Scientist: The target is a ribosomal protein/NADH dehydrogenase domain-containing protein from Malassezia, and the binder is an antibody Fv, numbered sequentially along each chain.

Target sequence: MPPSRRAASLQSVIAALETGAGARKLPKAIASLQLRVPRKFENKRDWYVVSTYARSFLRQELPRLVYHNPDLQVNVEHPDNAPPSMIVHFTNMPERTIIFGDKSSADITRELLAMAQHT

Starting design: VH: EVQLLESGGGLVQPGGSLRLSCAASGFGLNLATLSWVRQAPGKGLEWVSSIEVLLGYTYYADSVKGRFTISRDNSKNTLYLQMNSLRAEDTAVYYCARSLIPIDDGHTAMDVWGQGTTVTVSS VL: QAVLTQPASLSASPGASASLTCTLRSGISVGGYTIYWYQQKPGSPPQYLLRYYSDSDKQQGSGVPSRFSGSKDASANAGILLISGLQSEDEADYYCMIGLGNARVFGGGTKLTVL

The predicted pose of the binder on its target:
Amino acid sequence: MPPSRRAASLQSVIAALETGAGARKLPKAIASLQLRVPRKFENKRDWYVVSTYARSFLRQELPRLVYHNPDLQVNVEHPDNAPPSMIVHFTNMPERTIIFGDKSSADITRELLAMAQHT
Amino acid sequence: EVQLLESGGGLVQPGGSLRLSCAASGFGLNLATLSWVRQAPGKGLEWVSSIEVLLGYTYYADSVKGRFTISRDNSKNTLYLQMNSLRAEDTAVYYCARSLIPIDDGHTAMDVWGQGTTVTVSS
Amino acid sequence: QAVLTQPASLSASPGASASLTCTLRSGISVGGYTIYWYQQKPGSPPQYLLRYYSDSDKQQGSGVPSRFSGSKDASANAGILLISGLQSEDEADYYCMIGLGNARVFGGGTKLTVL
């Protein structure tokens, strides 16, 4: 079991939330995120496995995004047999899905941040 | 600042059920882990269950798995502990506690505690 | 075998120092864990005191006097809570805690008596 190395004062948590790829405002066109993640990070025969990178996104960058985007709606579901993914809902264009797969947490974050910039 | 207030404790017979509530308010509750910690009379602290508020992941001590269910009401900042199949050894003061999320796969201090609510399981 | 072991009681004189130990069981090395400390006075909920991972990664709880400090004794495989300049209000129960996997594990507690 890897131990936690990070200290948990309010100041240290805020400092961690203020840096990283997710420490910024999302484009206004992004209205909500819908996460499809397994009930546990543990590997199970009937469930998809969340990669180390996707776990890092969920545990590190997503909290940063939520902190910096207080009006963002984030909905989480735990489907039994669906690939771990994030559905991005827009105010003005069709939804898009990021399948986590083996993408790095930085790549997932960059892909999200780029989505509404083409409009 | 965060404030926690437990309720729902009482006297119940073995095999019975009880639901505890913890009303939470304050900064960053969607970035918190909320926990139940209990203390039997004259005994030490025992972690019971936790929920990561953002992702909804739940964790249980082995002594309560299958009998207790932690949950929260998304529309209110209220944490619940549904306790079924209660036993005499579940008699304790039940505290609600807040930890801020670790940014990594670790743990953080339980730096805010409620006053506790007492559960007595007795014939 | 218990994951964390604390002596059940400890006595010390006012003005002296008390060193409270929290020993991790064989197979779990103290060097890899943050040790969290809590104080509990009779009739009250526990209160967070401090945590210690290393001298560069430690934190005092809000309002906790500097006479409370944390350390580790690697040879004893233990976390240490040092209370210097003991005062009568330091008489309390003290618990250590670690995160172990997805669980939180408390020690059995030490009742500190200030005589």

How does the antibody sit?

Colleague: Mostly on its heavy chain. Heavy Leu31, Leu54 and Ile101 cover a hydrophobic helical patch formed by target Leu62, Pro63 and Val66. Heavy Glu52 pairs with target Arg59, and heavy Asp105 with target Arg55 and Arg59. These structures, like every gain, loss or unchanged result we discuss, are computed rather than measured.

Scientist: Does the first step, heavy Leu54Val/light Tyr53Asn, improve, impair or maintain binding?

Colleague: It likely impairs it. Heavy Leu54 rests against target Leu62, Pro63 and Val66, while light Tyr53 only grazes target Ser4 and Arg5. Valine may be too short for the patch, but the variant has no reliable pose to show it.

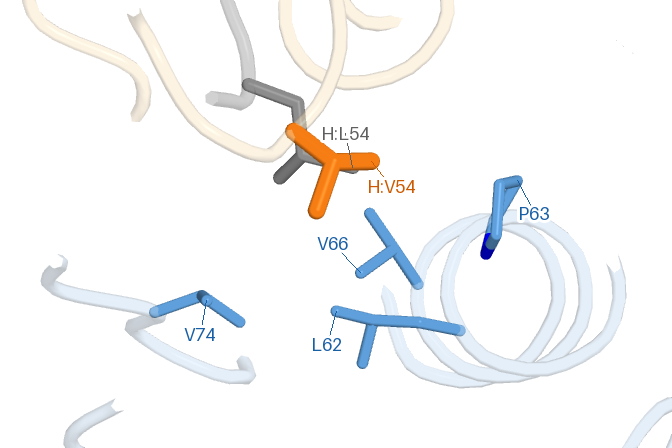
Heavy Leu54Val near target Leu62, Pro63 and Val66, with the old side chain gray, the new one orange and target residues blue. Dashes in these pictures mark polar contacts in a single prediction; the text counts only contacts that most of the models share.

Scientist: What's heavy Leu54Ile/Asp104His likely to do?

Colleague: Likely diminish binding. Isoleucine branches closer to the backbone than leucine and may fit the patch poorly. Heavy Asp104 skims target Arg5, Arg6 and Gln60, so losing its charge could also matter. The new contacts are uncertain.

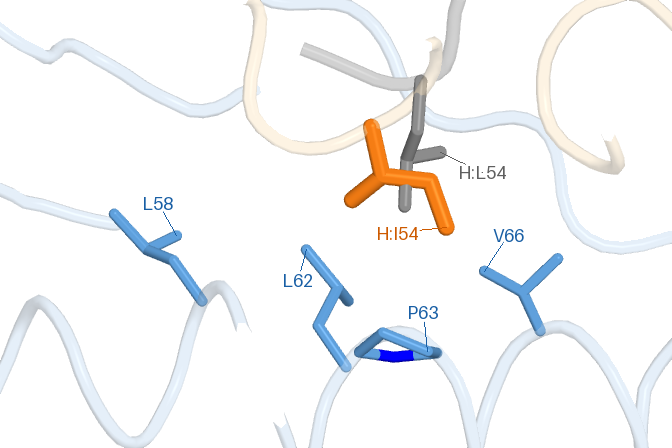
Heavy Leu54Ile beside target Leu58, Leu62, Pro63 and Val66.

Scientist: Which direction does binding move with heavy Leu54Ile/Leu100Tyr?

Colleague: Downward, in the prediction. Heavy Leu100 lies against target Leu10 and Val13, where tyrosine might be crowded. But there is no dependable pose, and heavy Leu54Ile could explain the loss alone.

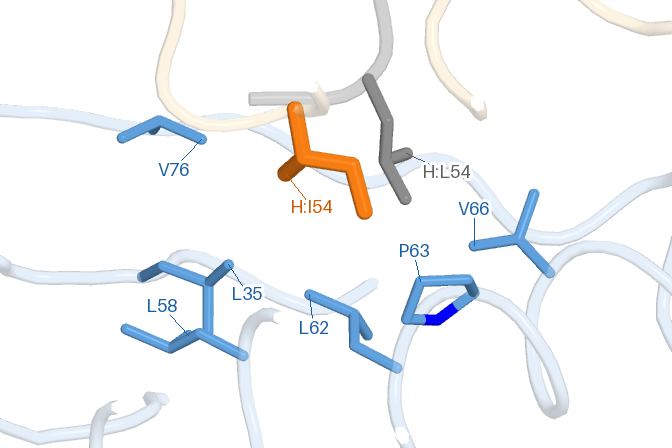
Heavy Leu54Ile among target Leu35, Leu58, Leu62, Pro63, Val66 and Val76.

Scientist: For heavy Leu31Val/Leu100Ala, what is the direction of any change?

Colleague: Downward: predicted binding deteriorates. Heavy Leu31 covers target Pro63 and Val66, so both mutations shorten side chains that meet nonpolar surface. Lost packing is plausible, though the variant cannot be placed with confidence.

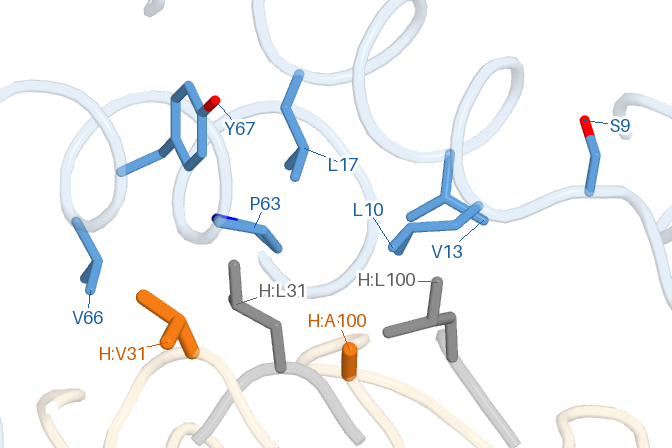
Heavy Leu31Val/Leu100Ala with target Leu10, Val13, Pro63 and Val66.

Scientist: Suppose heavy Leu31Tyr/light Tyr53Phe were introduced. What would happen?

Colleague: Binding would probably weaken, so the starting design remains the parent. Tyrosine may be too bulky beside target Pro63 and Val66, whereas the light chain loses only a peripheral hydroxyl. With two mutations and an unresolved pose, that is an inference.

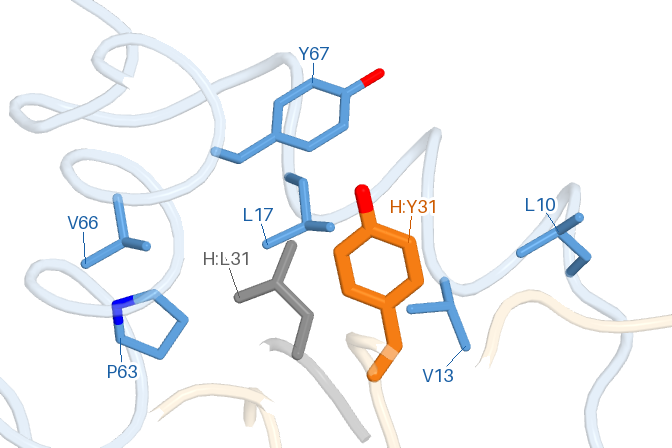
Heavy Leu31Tyr near target Pro63, Val66 and Tyr67.

Scientist: Estimate whether light Asn102Ala improves, impairs or maintains binding.

Colleague: Likely maintains. The pose shifts, but neither side chain makes lasting contact with the target from this CDR-L3 position. The parent stays.

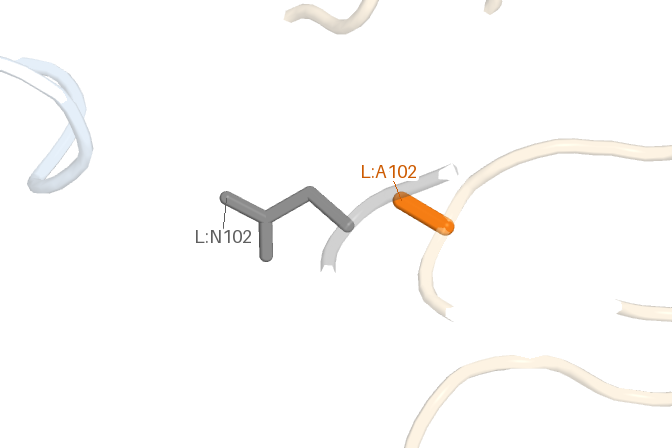
Light Asn102Ala, with no target residue close enough to draw.

Scientist: What's heavy Asn30Arg likely to do to binding?

Colleague: Likely enhance it. The asparagine in CDR-H1 hardly reaches target Val66. Arginine lies against that valine and hydrogen-bonds to the backbone of target Asn69 and Leu72. Its length apparently supplies packing while bringing donors to backbone carbonyls. This becomes the parent.

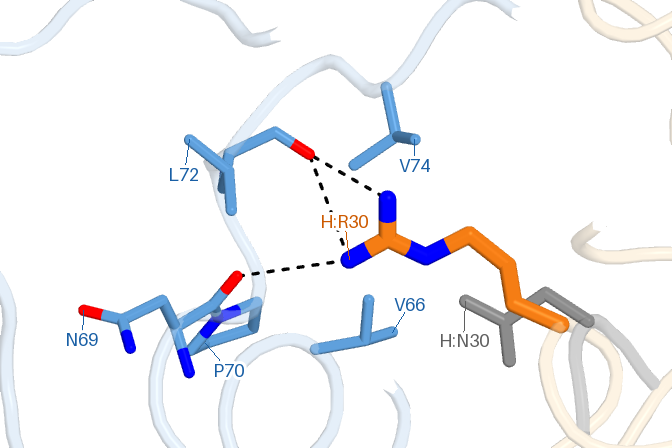
Heavy Asn30Arg beside target Val66, Asn69 and Leu72.

Scientist: Which way does binding move with heavy Tyr57Arg/Asp105Leu?

Colleague: Downward, as modelled. Heavy Tyr57 nestles among target Val37, Pro38, Arg39, Phe41 and His78. Arginine instead meets target Tyr48 and sits near target Arg45 and Arg59, which probably repel it. Heavy Leu105 reaches target Pro63 but forfeits the salt bridge to target Arg55. The antibody shifts, gaining backbone hydrogen bonds through heavy Leu55 and Gly56 while losing the packing of heavy Phe27.

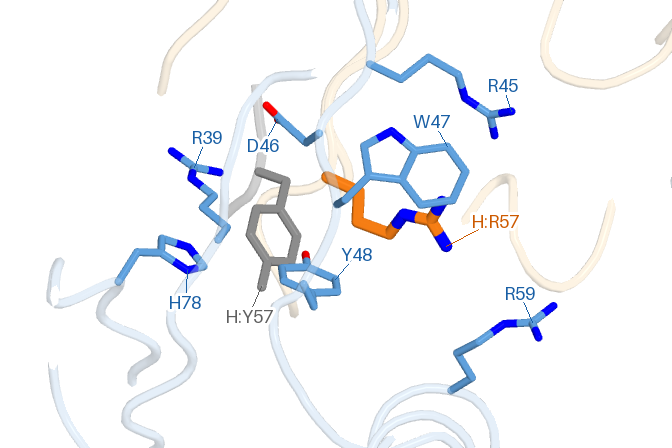
Heavy Tyr57Arg among target Arg39, Arg45, Tyr48 and Arg59.

Scientist: For heavy Leu100Ile/light Thr34Ala, is there a change in either direction?

Colleague: Essentially none is predicted, and the parent stays. Isoleucine keeps the contacts with target Leu10 and Val13, and light position 34 is marginal before and after. Heavy Phe27 again leaves target Leu10, Ile14 and Tyr67, suggesting that this packing is dispensable.

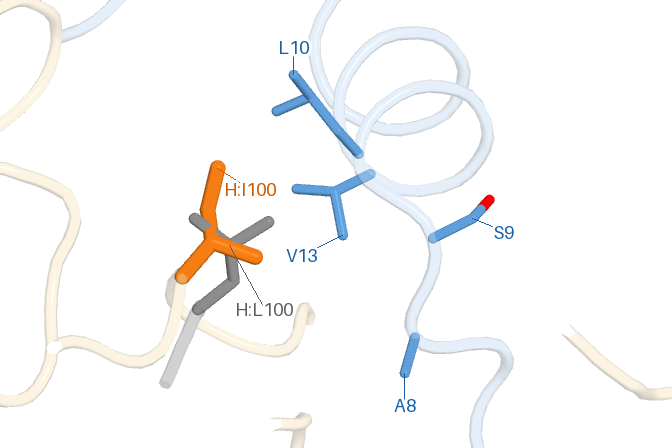
Heavy Leu100Ile next to target Leu10 and Val13.

Scientist: Suppose the binder carried heavy Leu54Trp/light Asp57Tyr. What then?

Colleague: Binding would probably weaken a great deal. Tryptophan may overfill the space by target Leu62, Pro63 and Val66, and the light mutation removes an acid near target Arg5 and Arg6. No trustworthy pose emerges, and either could contribute.

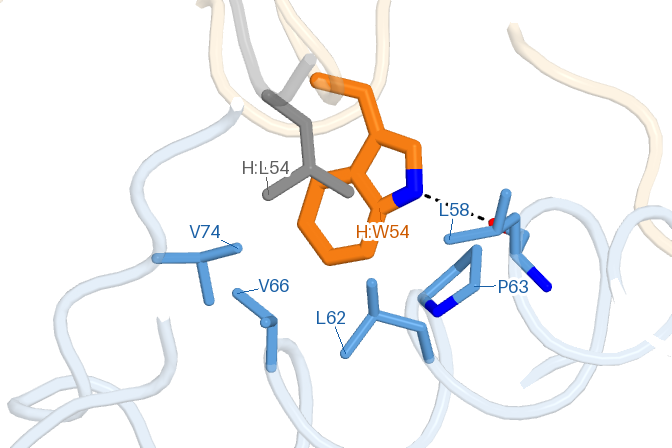
Heavy Leu54Trp near target Leu62, Pro63 and Val66.

Scientist: Would light Tyr53Lys improve, impair or maintain binding?

Colleague: Likely maintain it. In the parent, the tyrosine leans on target Arg5, while lysine finds no stable partner. The pose moves, separating heavy Tyr57 from target Pro38 and breaking the heavy Asp105 bridge to target Arg55. The contacts don't explain why this costs so little. The mutation is not kept.

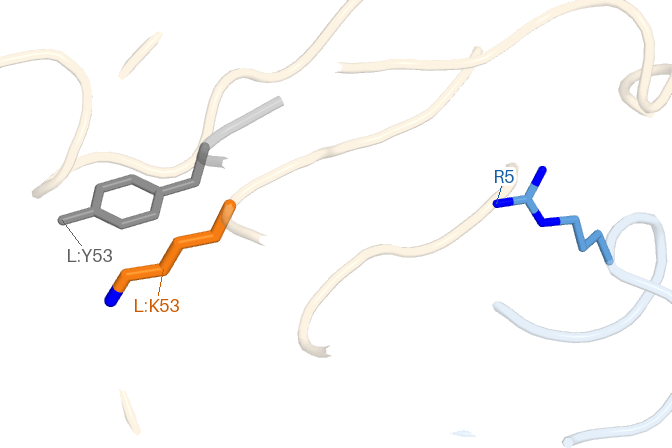
Light Tyr53Lys beside target Arg5.

Scientist: What's the likely effect of heavy Arg30Glu?

Colleague: Likely diminished binding. Glutamate still touches target Val66, but it cannot donate hydrogen bonds to carbonyls, and the bonds to target Asn69 and Leu72 disappear. Heavy Tyr57 also slips off target Pro38. This suggests arginine offers more than packing.

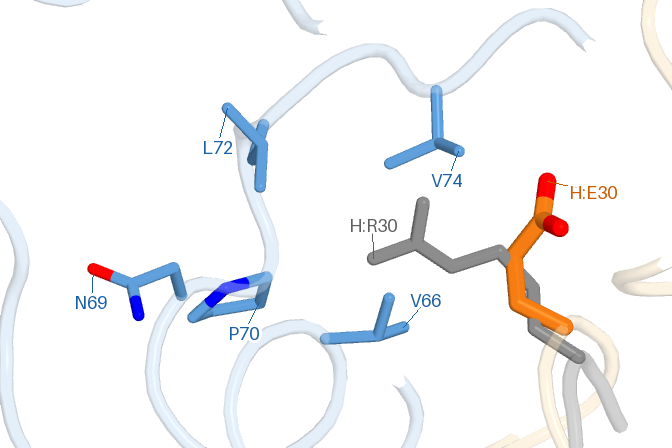
Heavy Arg30Glu near target Val66, Asn69 and Leu72.

Scientist: Where does binding go with heavy Gly56Asp/Tyr57Phe?

Colleague: Upward, by prediction. Heavy Gly56 only brushes target His78, whereas aspartate rests on target Val76 and makes a backbone hydrogen bond with that histidine. Phenylalanine loses tyrosine's hydrogen bond to target Pro38 but keeps a ring against target Val37 and His78, adding target Trp47. Heavy Phe27 loses its packing here too. A closer CDR-H2 fit may explain the gain, though neither mutation is isolated. Both join the parent.

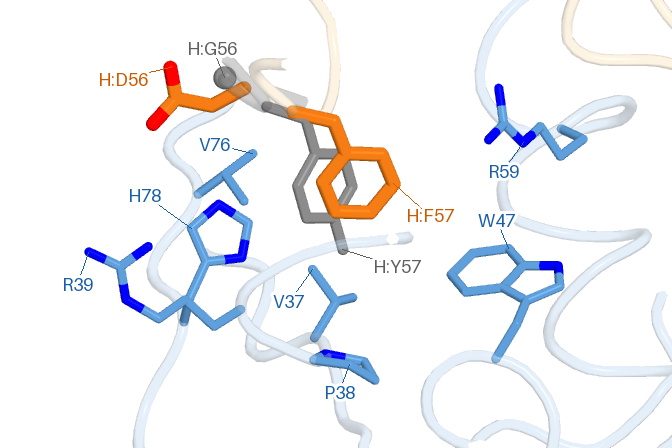
Heavy Gly56Asp/Tyr57Phe with target Val37, Trp47, Val76 and His78.

Scientist: For heavy Leu100Gln, which direction does any change take?

Colleague: Neither: computed binding is about level, and the parent stays. Leucine presses on target Val13, which glutamine scarcely reaches. Heavy Asp105 gains a salt bridge to target Arg59, which may compensate.

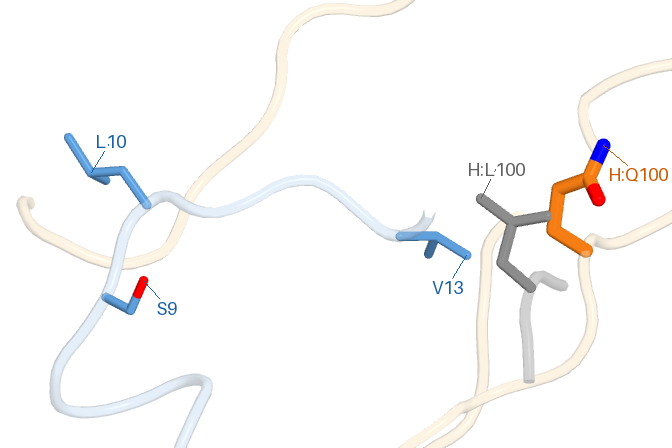
Heavy Leu100Gln beside target Ser9, Leu10 and Val13.

Scientist: Suppose heavy Thr58Lys/Ile103Leu were introduced. What would binding do?

Colleague: It would likely improve. Heavy Lys58 just reaches target Glu42, where threonine has no steady contact. Heavy Leu103 keeps isoleucine's packing against target Ala16 and Leu17 and trades target Gln60 for the nonpolar Pro63. The pose shifts, and heavy Phe57 leaves target Trp47, but salt bridges form from heavy Glu52 to target Lys44 and from heavy Asp105 to target Arg55 and Arg59. Better charge pairing may underlie the gain. Both mutations are kept and share the credit.

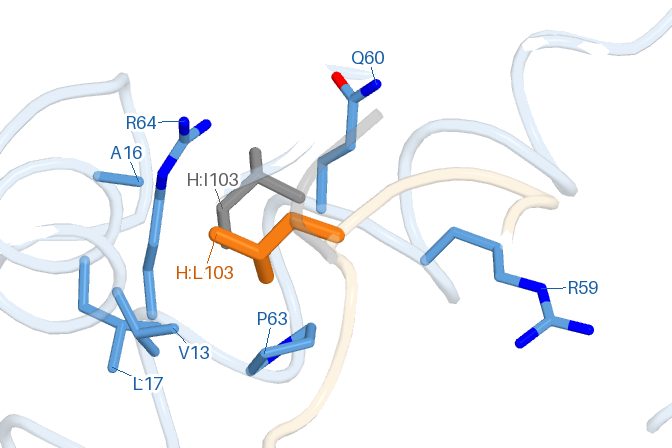
Heavy Ile103Leu among target Ala16, Leu17, Gln60 and Pro63.

Scientist: Which design is best overall?

Colleague: The one carrying heavy Asn30Arg/Gly56Asp/Tyr57Phe/Thr58Lys/Ile103Leu. It is predicted to be far better than the start, with moderate confidence in its interface.

Final design: VH: EVQLLESGGGLVQPGGSLRLSCAASGFGLRLATLSWVRQAPGKGLEWVSSIEVLLDFKYYADSVKGRFTISRDNSKNTLYLQMNSLRAEDTAVYYCARSLIPLDDGHTAMDVWGQGTTVTVSS VL: QAVLTQPASLSASPGASASLTCTLRSGISVGGYTIYWYQQKPGSPPQYLLRYYSDSDKQQGSGVPSRFSGSKDASANAGILLISGLQSEDEADYYCMIGLGNARVFGGGTKLTVL

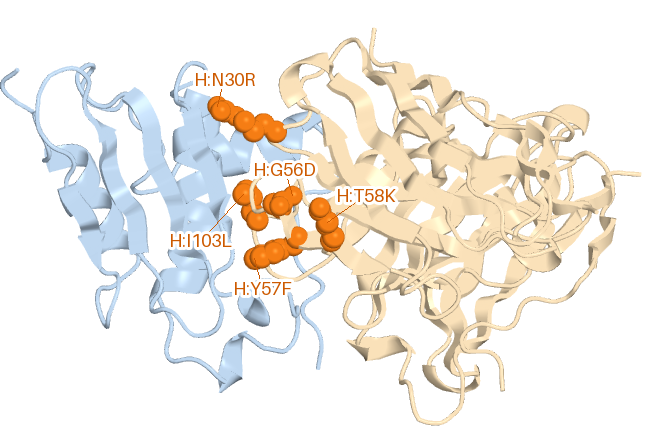
The final complex, with the target pale blue, the binder pale orange and side chains that differ from the start as orange spheres.

Scientist: So what does this target want from a binder?

Colleague: The predictions favor aliphatic side chains over target Leu62, Pro63 and Val66, supplied by heavy Leu31, Leu54, Ile101 and Leu103. They favor acids at heavy 52 and 105 facing target Lys44, Arg55 and Arg59, a long hydrogen-bond donor at heavy 30, and heavy Asp56 with an aromatic ring at heavy 57 beside target His78. Heavy 100 tolerates isoleucine or glutamine, and light 34, 53 and 102 each accept a substitution.

They argue against glutamate at heavy 30 and against making the binder more positive near the target's arginines. They also favor leaving heavy Leu31 and Leu54 alone: every replacement fares worse, although each comes with a second mutation.